Client: The target is a DsrE family protein from a Nitrospirota bacterium: MKNILLVIDGPPDGKTAEKLRMGVGLTLDDGNKVSALLIDEGVFTASGLAREDRPDRPAWYEIDKHLEIFGDLNIDLIAHEPSVRGRDLRLDRFGIRLAVDKEVSLLLENADIVIT

The starting nanobody, numbered sequentially, is: QVQLVETGGGLVQAGGSLRLSCAASGSTFSNYAMGWFRQAPGKEREFVATIRWNGRRTYYADSVKGRFTISRDNGKNMVYLQMHSLKPEDTAIYYCAAVLVINPYSPKGVLYWGQGTQVTVSS

This is the structural model for those sequences.
């Protein structure tokens, strides 16, 4: 089993949507375990906040579409706790779990493949 | 920080059954996947079973599949290992473990270990 970690560190845009799509595609191989880490601006990916001023509505739709199926695909979704702290984010969707700095470091160390 | 305390170990005859419990203290038990590892004398610590944070998926070592069942109760901050058809080769110290991402076959991803409980299976 290969542990594949997607690192989502940028805003919810077309690059983020493509990265999530790649993660979904990687689950087609039963030898892969896929997880996603939301860190820095990436924590906005699952919140739905601040979407009113985005010019790329298709990217937003594609992001939610992929996140909705993560549970069925056993893709673990983890947010960096310091990146979430002090922000008014709605993180009760999609089964998001929190990780502190030490736990993020171990997650990165344990990944066989990191996709940034 | 999570502290893990195992109970339920003991001496049992071959073919018998035993149930291990692991109580978690600290915040956010449901944030972690949980597992059991074991260490026989003179051997490396080996994977036994893990269960996802939401309880929806379990993983077992081939040597225990069909005989052991892992479960969790997030309301009580407990994880359990039900063991049936016990064999002398199941004799070991059993450790409760907490992880963020399940990695069967490797202790490298373990964030927090319990102190262990002894299981001895006599012939």
């Amino acid at each position: 089993m290969k542990n594949i970690l997607l690192v989502i560190d940028g805003p919810p845009d077309g690059k983020t949507a493509e990265k999530l799509r790649m993660g979904v595609g990687l689950t087609l191989d039963d030898g892969n375990k896929v997880s996603a880490l939301l860190i820095d601006e990436g924590v906005f990916t699952a919140s739905g906040l601040a979407r009113e001023d985005r010019p790329d509505r298709p990217a937003w739709y594609e992001i939610d579409k992929h996140l909705e199926i993560f549970g069925d695909l056993n893709i673990d979704l983890i947010a960096h706790e310091p990146s979430v702290r002090g922000r008014d984010l709605r993180l009760d969707r999609f089964g998001i779990r929190l990780a502190v700095d030490k736990e993020v470091s171990l997650l990165l160390e344990n990944a066989d493949i990191v996709i940034t | 920080q999570v502290q893990l305390v195992e109970t339920g170990g003991g001496l049992v005859q071959a073919g018998g059954s035993l149930r291990l419990s692991c109580a978690a203290s600290g915040s956010t038990f449901s944030n972690y996947a949980m597992g059991w590892f074991r260490q026989a004398p003179g051997k490396e610590r080996e994977f036994v079973a893990t269960i996802r944070w939401n309880g929806r998926r379990t993983y077992y070592a081939d040597s225990v599949k069909g005989r052991f069942t892992i479960s969790r109760d997030n309301g009580k901050n407990m994880v359990y290992l039900q063991m049936h058809s016990l064999k002398p080769e199941d004799t070991a110290i059993y450790y409760c473990a907490a992880v963020l991402v399940i990695n069967p076959y490797s202790p490298k991803g373990v964030l927090y270990w319990g102190q262990g409980t002894q299981v001895t299976v006599s012939s």

Consultant: All structures and outcomes here are computed predictions about the binding interface, not measurements.

Client: What does A33S+R52K do to the nanobody?

Consultant: The modelled interaction gets much weaker. In the parent sequence, R52 hydrogen-bonds to target N74 and forms a salt bridge with D76, while A33 only grazes target R97. The candidate has no reliable placement. Lysine may not reproduce arginine's contacts, but either mutation could be responsible.

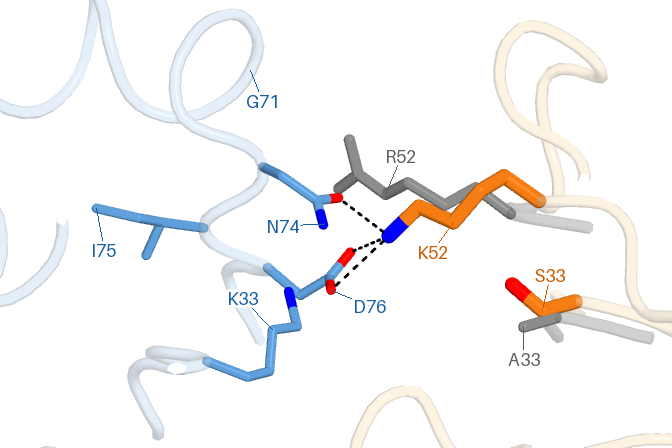
A33S+R52K near target N74 and D76, with old side chains gray, new ones orange and target residues blue. The close-ups each come from a single predicted structure, whose polar contacts are dashed; the description keeps to bonds found in a majority of the models.

Client: And W53Q+Y112T?

Consultant: It is predicted to be very harmful. W53 lies against target G95 and R97, and Y112 hydrogen-bonds to target E103. With both rings gone, no dependable complex emerges.

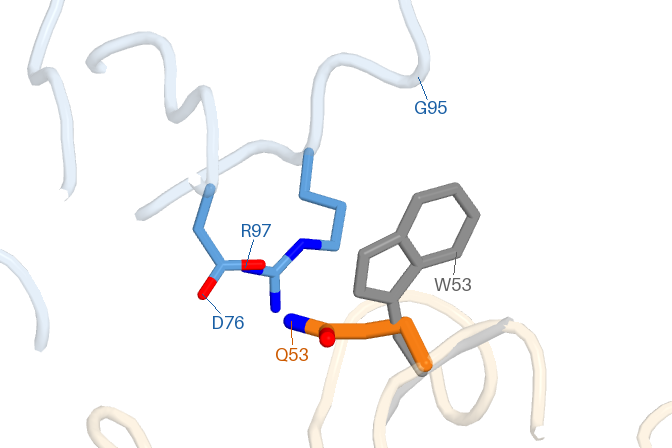
W53Q, overlaid on the parent pose, near target G95 and R97.

Client: What about G109L?

Consultant: That is computed to be highly unfavorable. G109 in CDR3 just brushes target N110, and leucine leaves the docking uncertain. Perhaps the loop needs glycine's small size or backbone freedom.

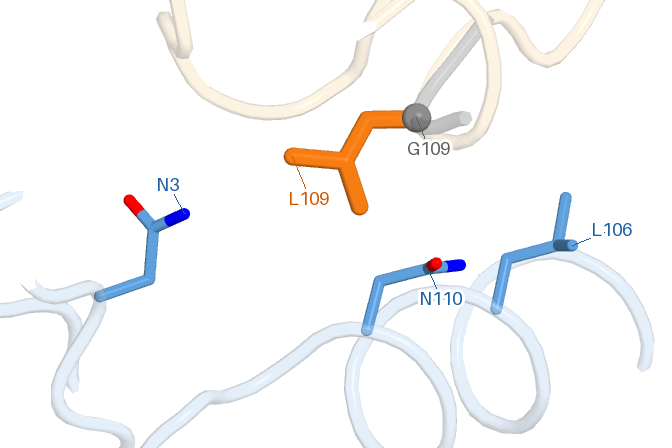
G109L near target L106 and N110.

Client: How does A33N+K108R fare?

Consultant: The modelled interaction gets stronger, and this becomes the parent sequence. Binder N33 gains a hydrogen bond to target D76 that alanine's side chain cannot make, while R108 keeps a backbone hydrogen bond with target N110. Binder L100 also gains packing against target I78 and A99, and V101 against target S35. Neither mutation can be credited alone.

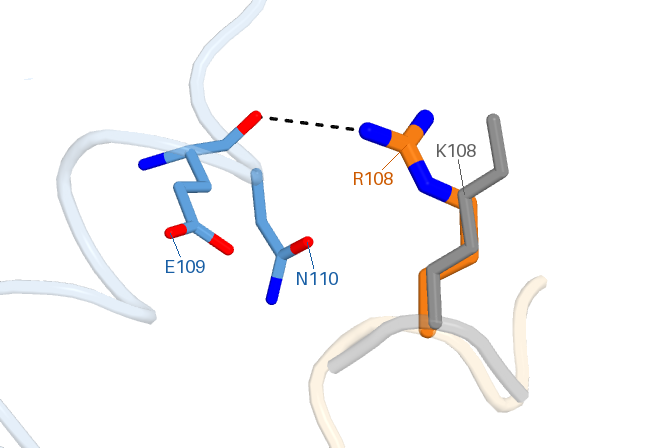
K108R near target E109 and N110.

Client: What happens with N103L?

Consultant: It is predicted to strengthen binding and is carried forward. Asparagine at this CDR3 position hardly reaches target N3, whereas leucine rests against both N3 and K33. Lysine has a long hydrocarbon stem, which plausibly suits a nonpolar neighbor.

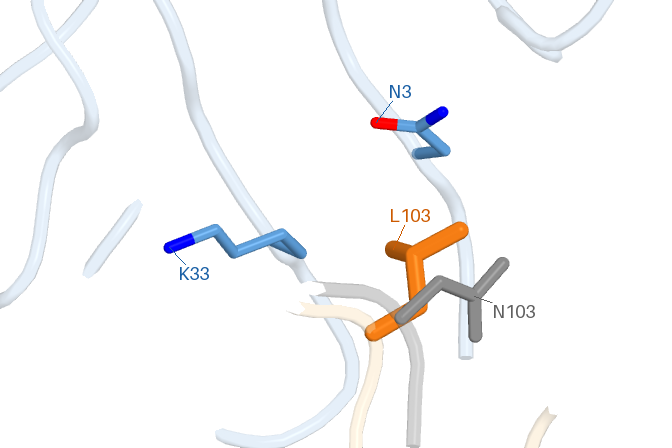
N103L beside target N3 and K33.

Client: And W53T?

Consultant: Predicted binding weakens sharply. Threonine in this CDR2 position still meets target R97 but loses G95. It is probably too small to cover the surface that tryptophan's broad ring spans.

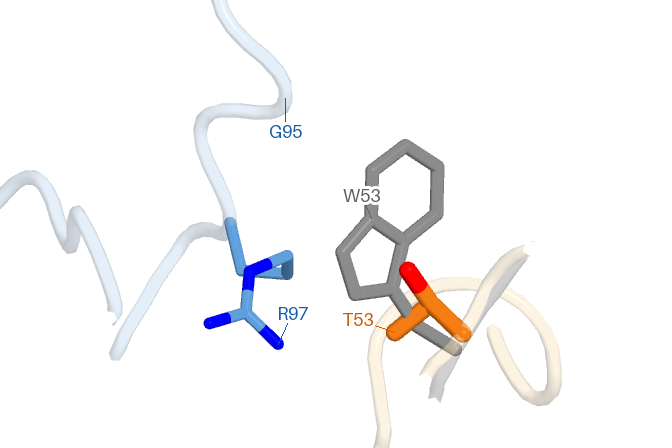
W53T beside target G95 and R97.

Client: What about Y32F+R108Y?

Consultant: The pair is computed to be very unfavorable. In the parent sequence, Y32 hydrogen-bonds to target E103, while R108 bonds to target N110's backbone and now forms a salt bridge with D112. The mutations remove both the hydroxyl at 32 and the charge at 108, and the candidate cannot be placed reliably.

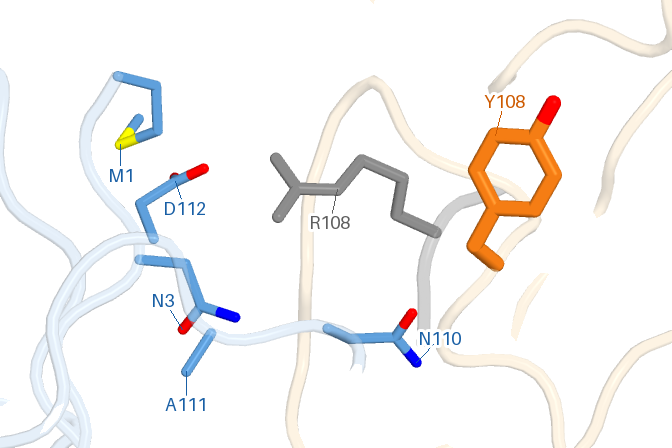
R108Y near target N110 and D112.

Client: And Y32F+R57K?

Consultant: That is predicted to be harmless, with no clear gain, so the parent sequence stays. F32 only skims target E103, and K57 loses arginine's hydrogen bond to target N74. Binder R52 picks up packing with N74 and a bond to its backbone, which may compensate. This tolerance suggests R108Y is the larger problem in the previous candidate.

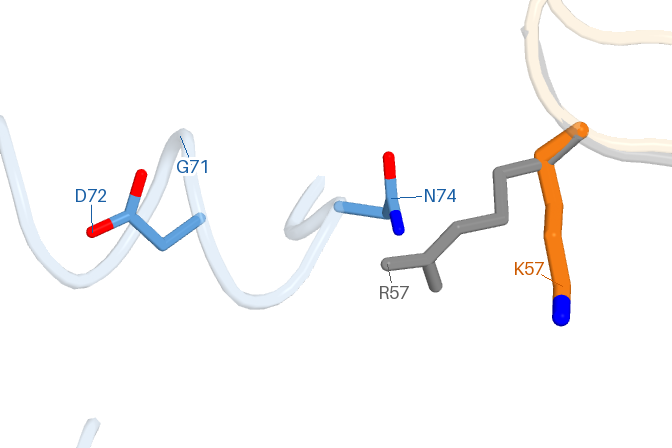
R57K near target G71, D72 and N74.

Client: How does V101P+L103N do?

Consultant: The modelled interaction gets far weaker. V101 sits against target K33, S35 and L107, and L103 against target N3 and K33. No trustworthy pose remains. L103N reverses an earlier gain, and proline may also distort CDR3.

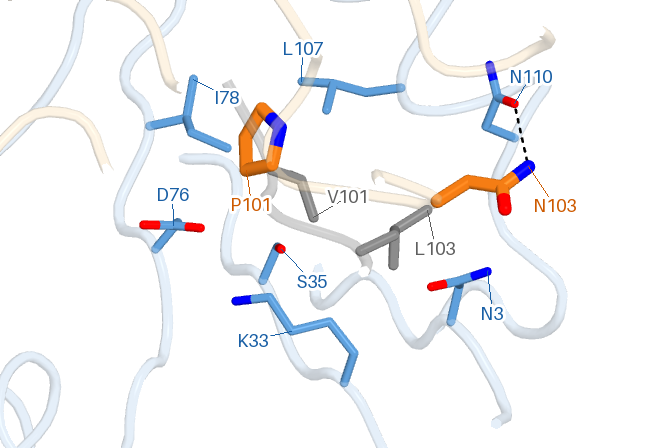
V101P+L103N near target N3, K33, S35 and L107.

Client: What of N31M+L100I?

Consultant: It is predicted to weaken binding greatly. N31 touches target R97 and L98 and hydrogen-bonds to L98's backbone, while L100 nestles against target I78, A99, E103 and L107. The new contacts are uncertain, but methionine lacks the bonding amide, and isoleucine's different branching may fit poorly.

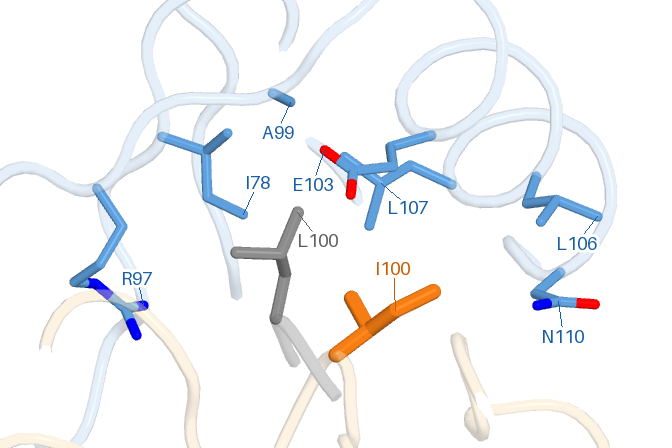
L100I, overlaid on the parent pose, near target I78, A99 and L107.

Client: And L103N+L111D?

Consultant: This is computed to be strongly unfavorable. L103 covers target N3 and K33, and L111 leans on target E103 and L106. The candidate finds no convincing placement. Both mutations remove nonpolar surface, and aspartate could also repel target E103.

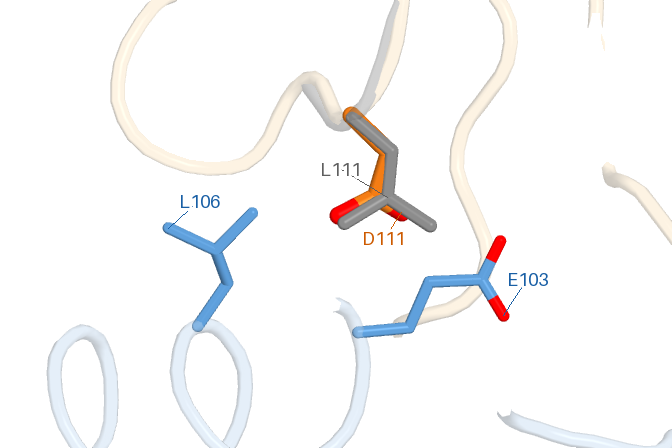
L111D, overlaid on the parent pose, near target E103 and L106.

Client: What does N31V+R52Y do?

Consultant: It is predicted to be very harmful. Valine cannot supply N31's side-chain hydrogen bond to target L98, nor tyrosine R52's salt bridge to target D76. R52 does sit near the like charges of target K33 and R97, but any relief from replacing it seems outweighed, and the docking becomes unreliable.

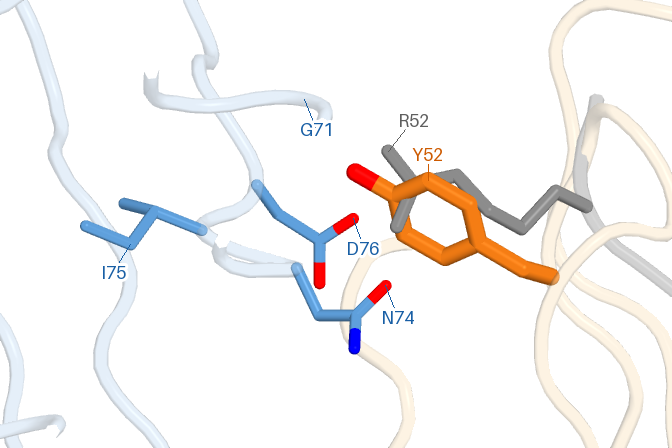
R52Y near target G71, N74 and D76.

Client: How about L100N?

Consultant: Modelled binding gets much weaker. Leucine's contacts include the nonpolar target residues I78, A99 and L107, whereas asparagine yields no dependable pose. The two are similar in size, so polarity in a hydrophobic patch is the likely cause.

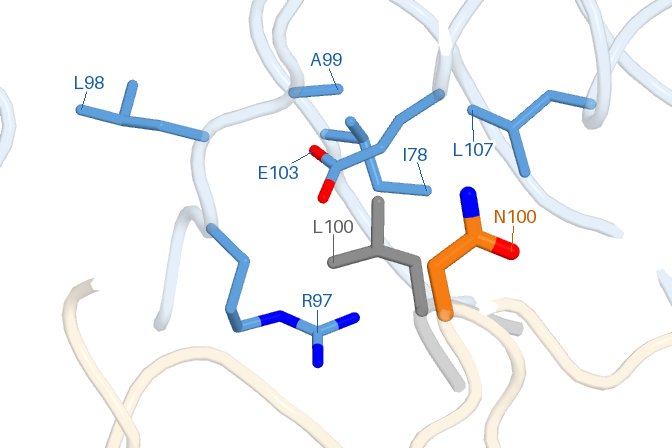
L100N, overlaid on the parent pose, near target I78, A99 and L107.

Client: And P104N+Y112N?

Consultant: The computed effect is highly unfavorable. P104 scarcely meets target M1, while Y112 both presses against and hydrogen-bonds to target E103. The candidate's placement is unresolved. Losing tyrosine is the obvious suspect, although proline may help shape the loop.

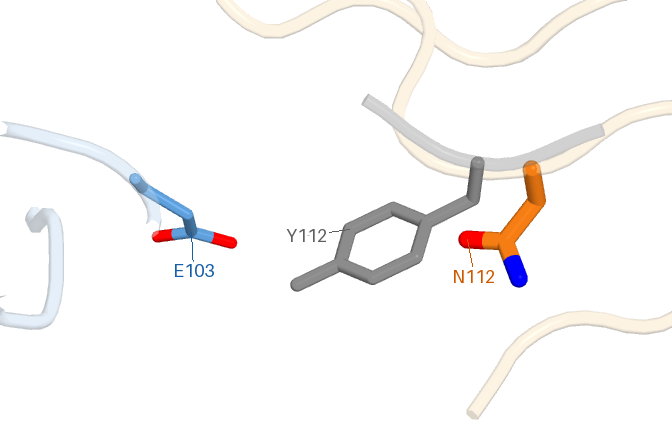
Y112N beside target E103.

Client: What happens with Y59N+V101I?

Consultant: It is predicted to be helpful and becomes the parent sequence. I101 keeps valine's contacts with target K33, S35 and L107 and also reaches I78. N59 gives up tyrosine's hydrogen bond to target N74. Elsewhere, binder S30 gains a backbone hydrogen bond with target R97, and binder R52 no longer sits close to R97's like charge. Fuller packing plausibly helps, but neither mutation is tested alone.

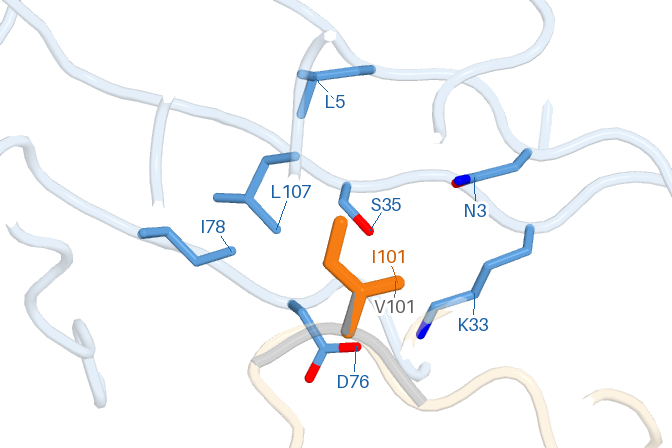
V101I near target K33, S35, I78 and L107.

Client: What about I101N+R108L?

Consultant: The modelled interaction gets far weaker. Asparagine puts a polar group where I101 meets target I78 and L107, and leucine cannot keep R108's salt bridge to target D112. Either could explain why no reliable complex appears.

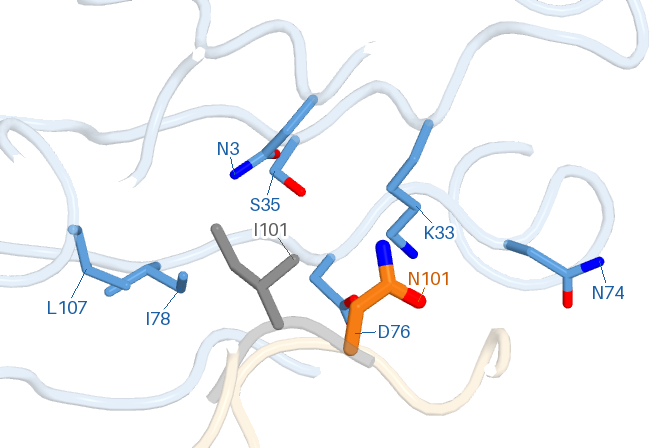
I101N, overlaid on the parent pose, near target K33, I78 and L107.

Client: And R57Y+L100R?

Consultant: That is predicted to weaken binding severely. R57 lies against and hydrogen-bonds to target N74, while L100 occupies the target's I78, A99 and L107 patch. The new pose is uncertain. Burying a charge there is probably costly, consistent with L100N, though R57Y may contribute.

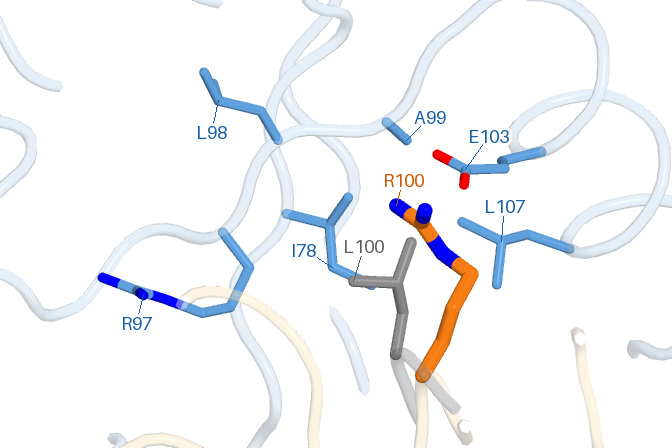
L100R, overlaid on the parent pose, near target I78, A99 and L107.

Client: How does Y32F+I101A fare?

Consultant: It is computed to be very unfavorable. Phenylalanine lacks Y32's hydroxyl for target E103, and alanine lacks I101's reach across target K33, S35, I78 and L107. No credible placement results. Since Y32F is tolerated alongside R57K, I101A is the likelier cause.

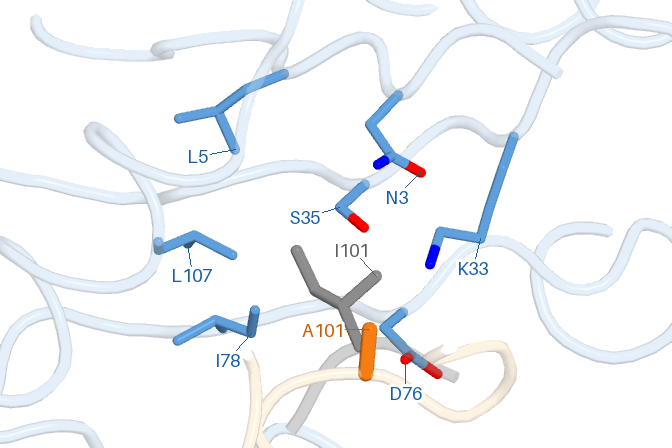
I101A near target K33, S35, I78 and L107.

Client: Which design is best overall?

Consultant: The one carrying A33N+Y59N+V101I+N103L+K108R. Its interface is confidently modelled, and its predicted binding is far stronger than the starting nanobody's: QVQLVETGGGLVQAGGSLRLSCAASGSTFSNYNMGWFRQAPGKEREFVATIRWNGRRTNYADSVKGRFTISRDNGKNMVYLQMHSLKPEDTAIYYCAAVLIILPYSPRGVLYWGQGTQVTVSS

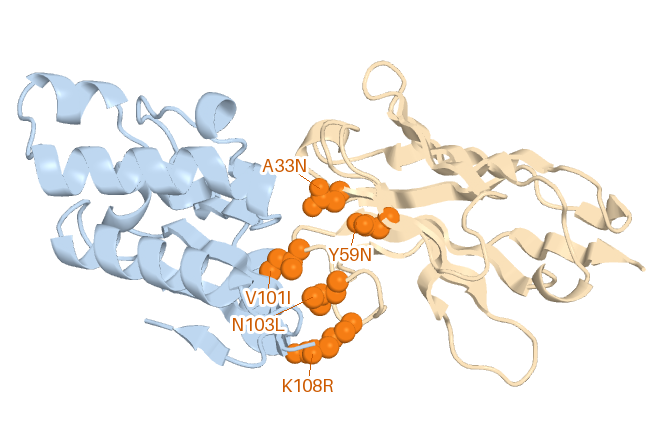
The whole final complex, with the target pale blue, the binder pale orange and side chains that differ from the start as orange spheres.

Client: So what does this target want from a binder?

Consultant: The predictions favor a hydrophobic stretch of CDR3: leucine at 100 against target I78, A99 and L107, isoleucine at 101 against target K33, S35, I78 and L107, and leucine at 103 against target N3 and K33. In CDR2 they favor tryptophan's broad ring at 53, over target G95 and R97.

Around these, the favored design has R108 pairing with target D112, N31 bonding to target L98's backbone, Y112 engaging target E103, and L111 against target L106. It also keeps N33 and R52, although their contacts shift between models, with R52 ending up at target G71's backbone. Support for these positions comes only from paired mutations. The binder's Y32 hydroxyl and its contacts from 57 and 59 to target N74 look more negotiable.

The predictions argue against polar or charged residues at binder position 100, a small residue at 53 and bulk at 109. Less directly, they discourage alanine, proline or asparagine at 101, an acid at 111, and losing the positive charge at 108.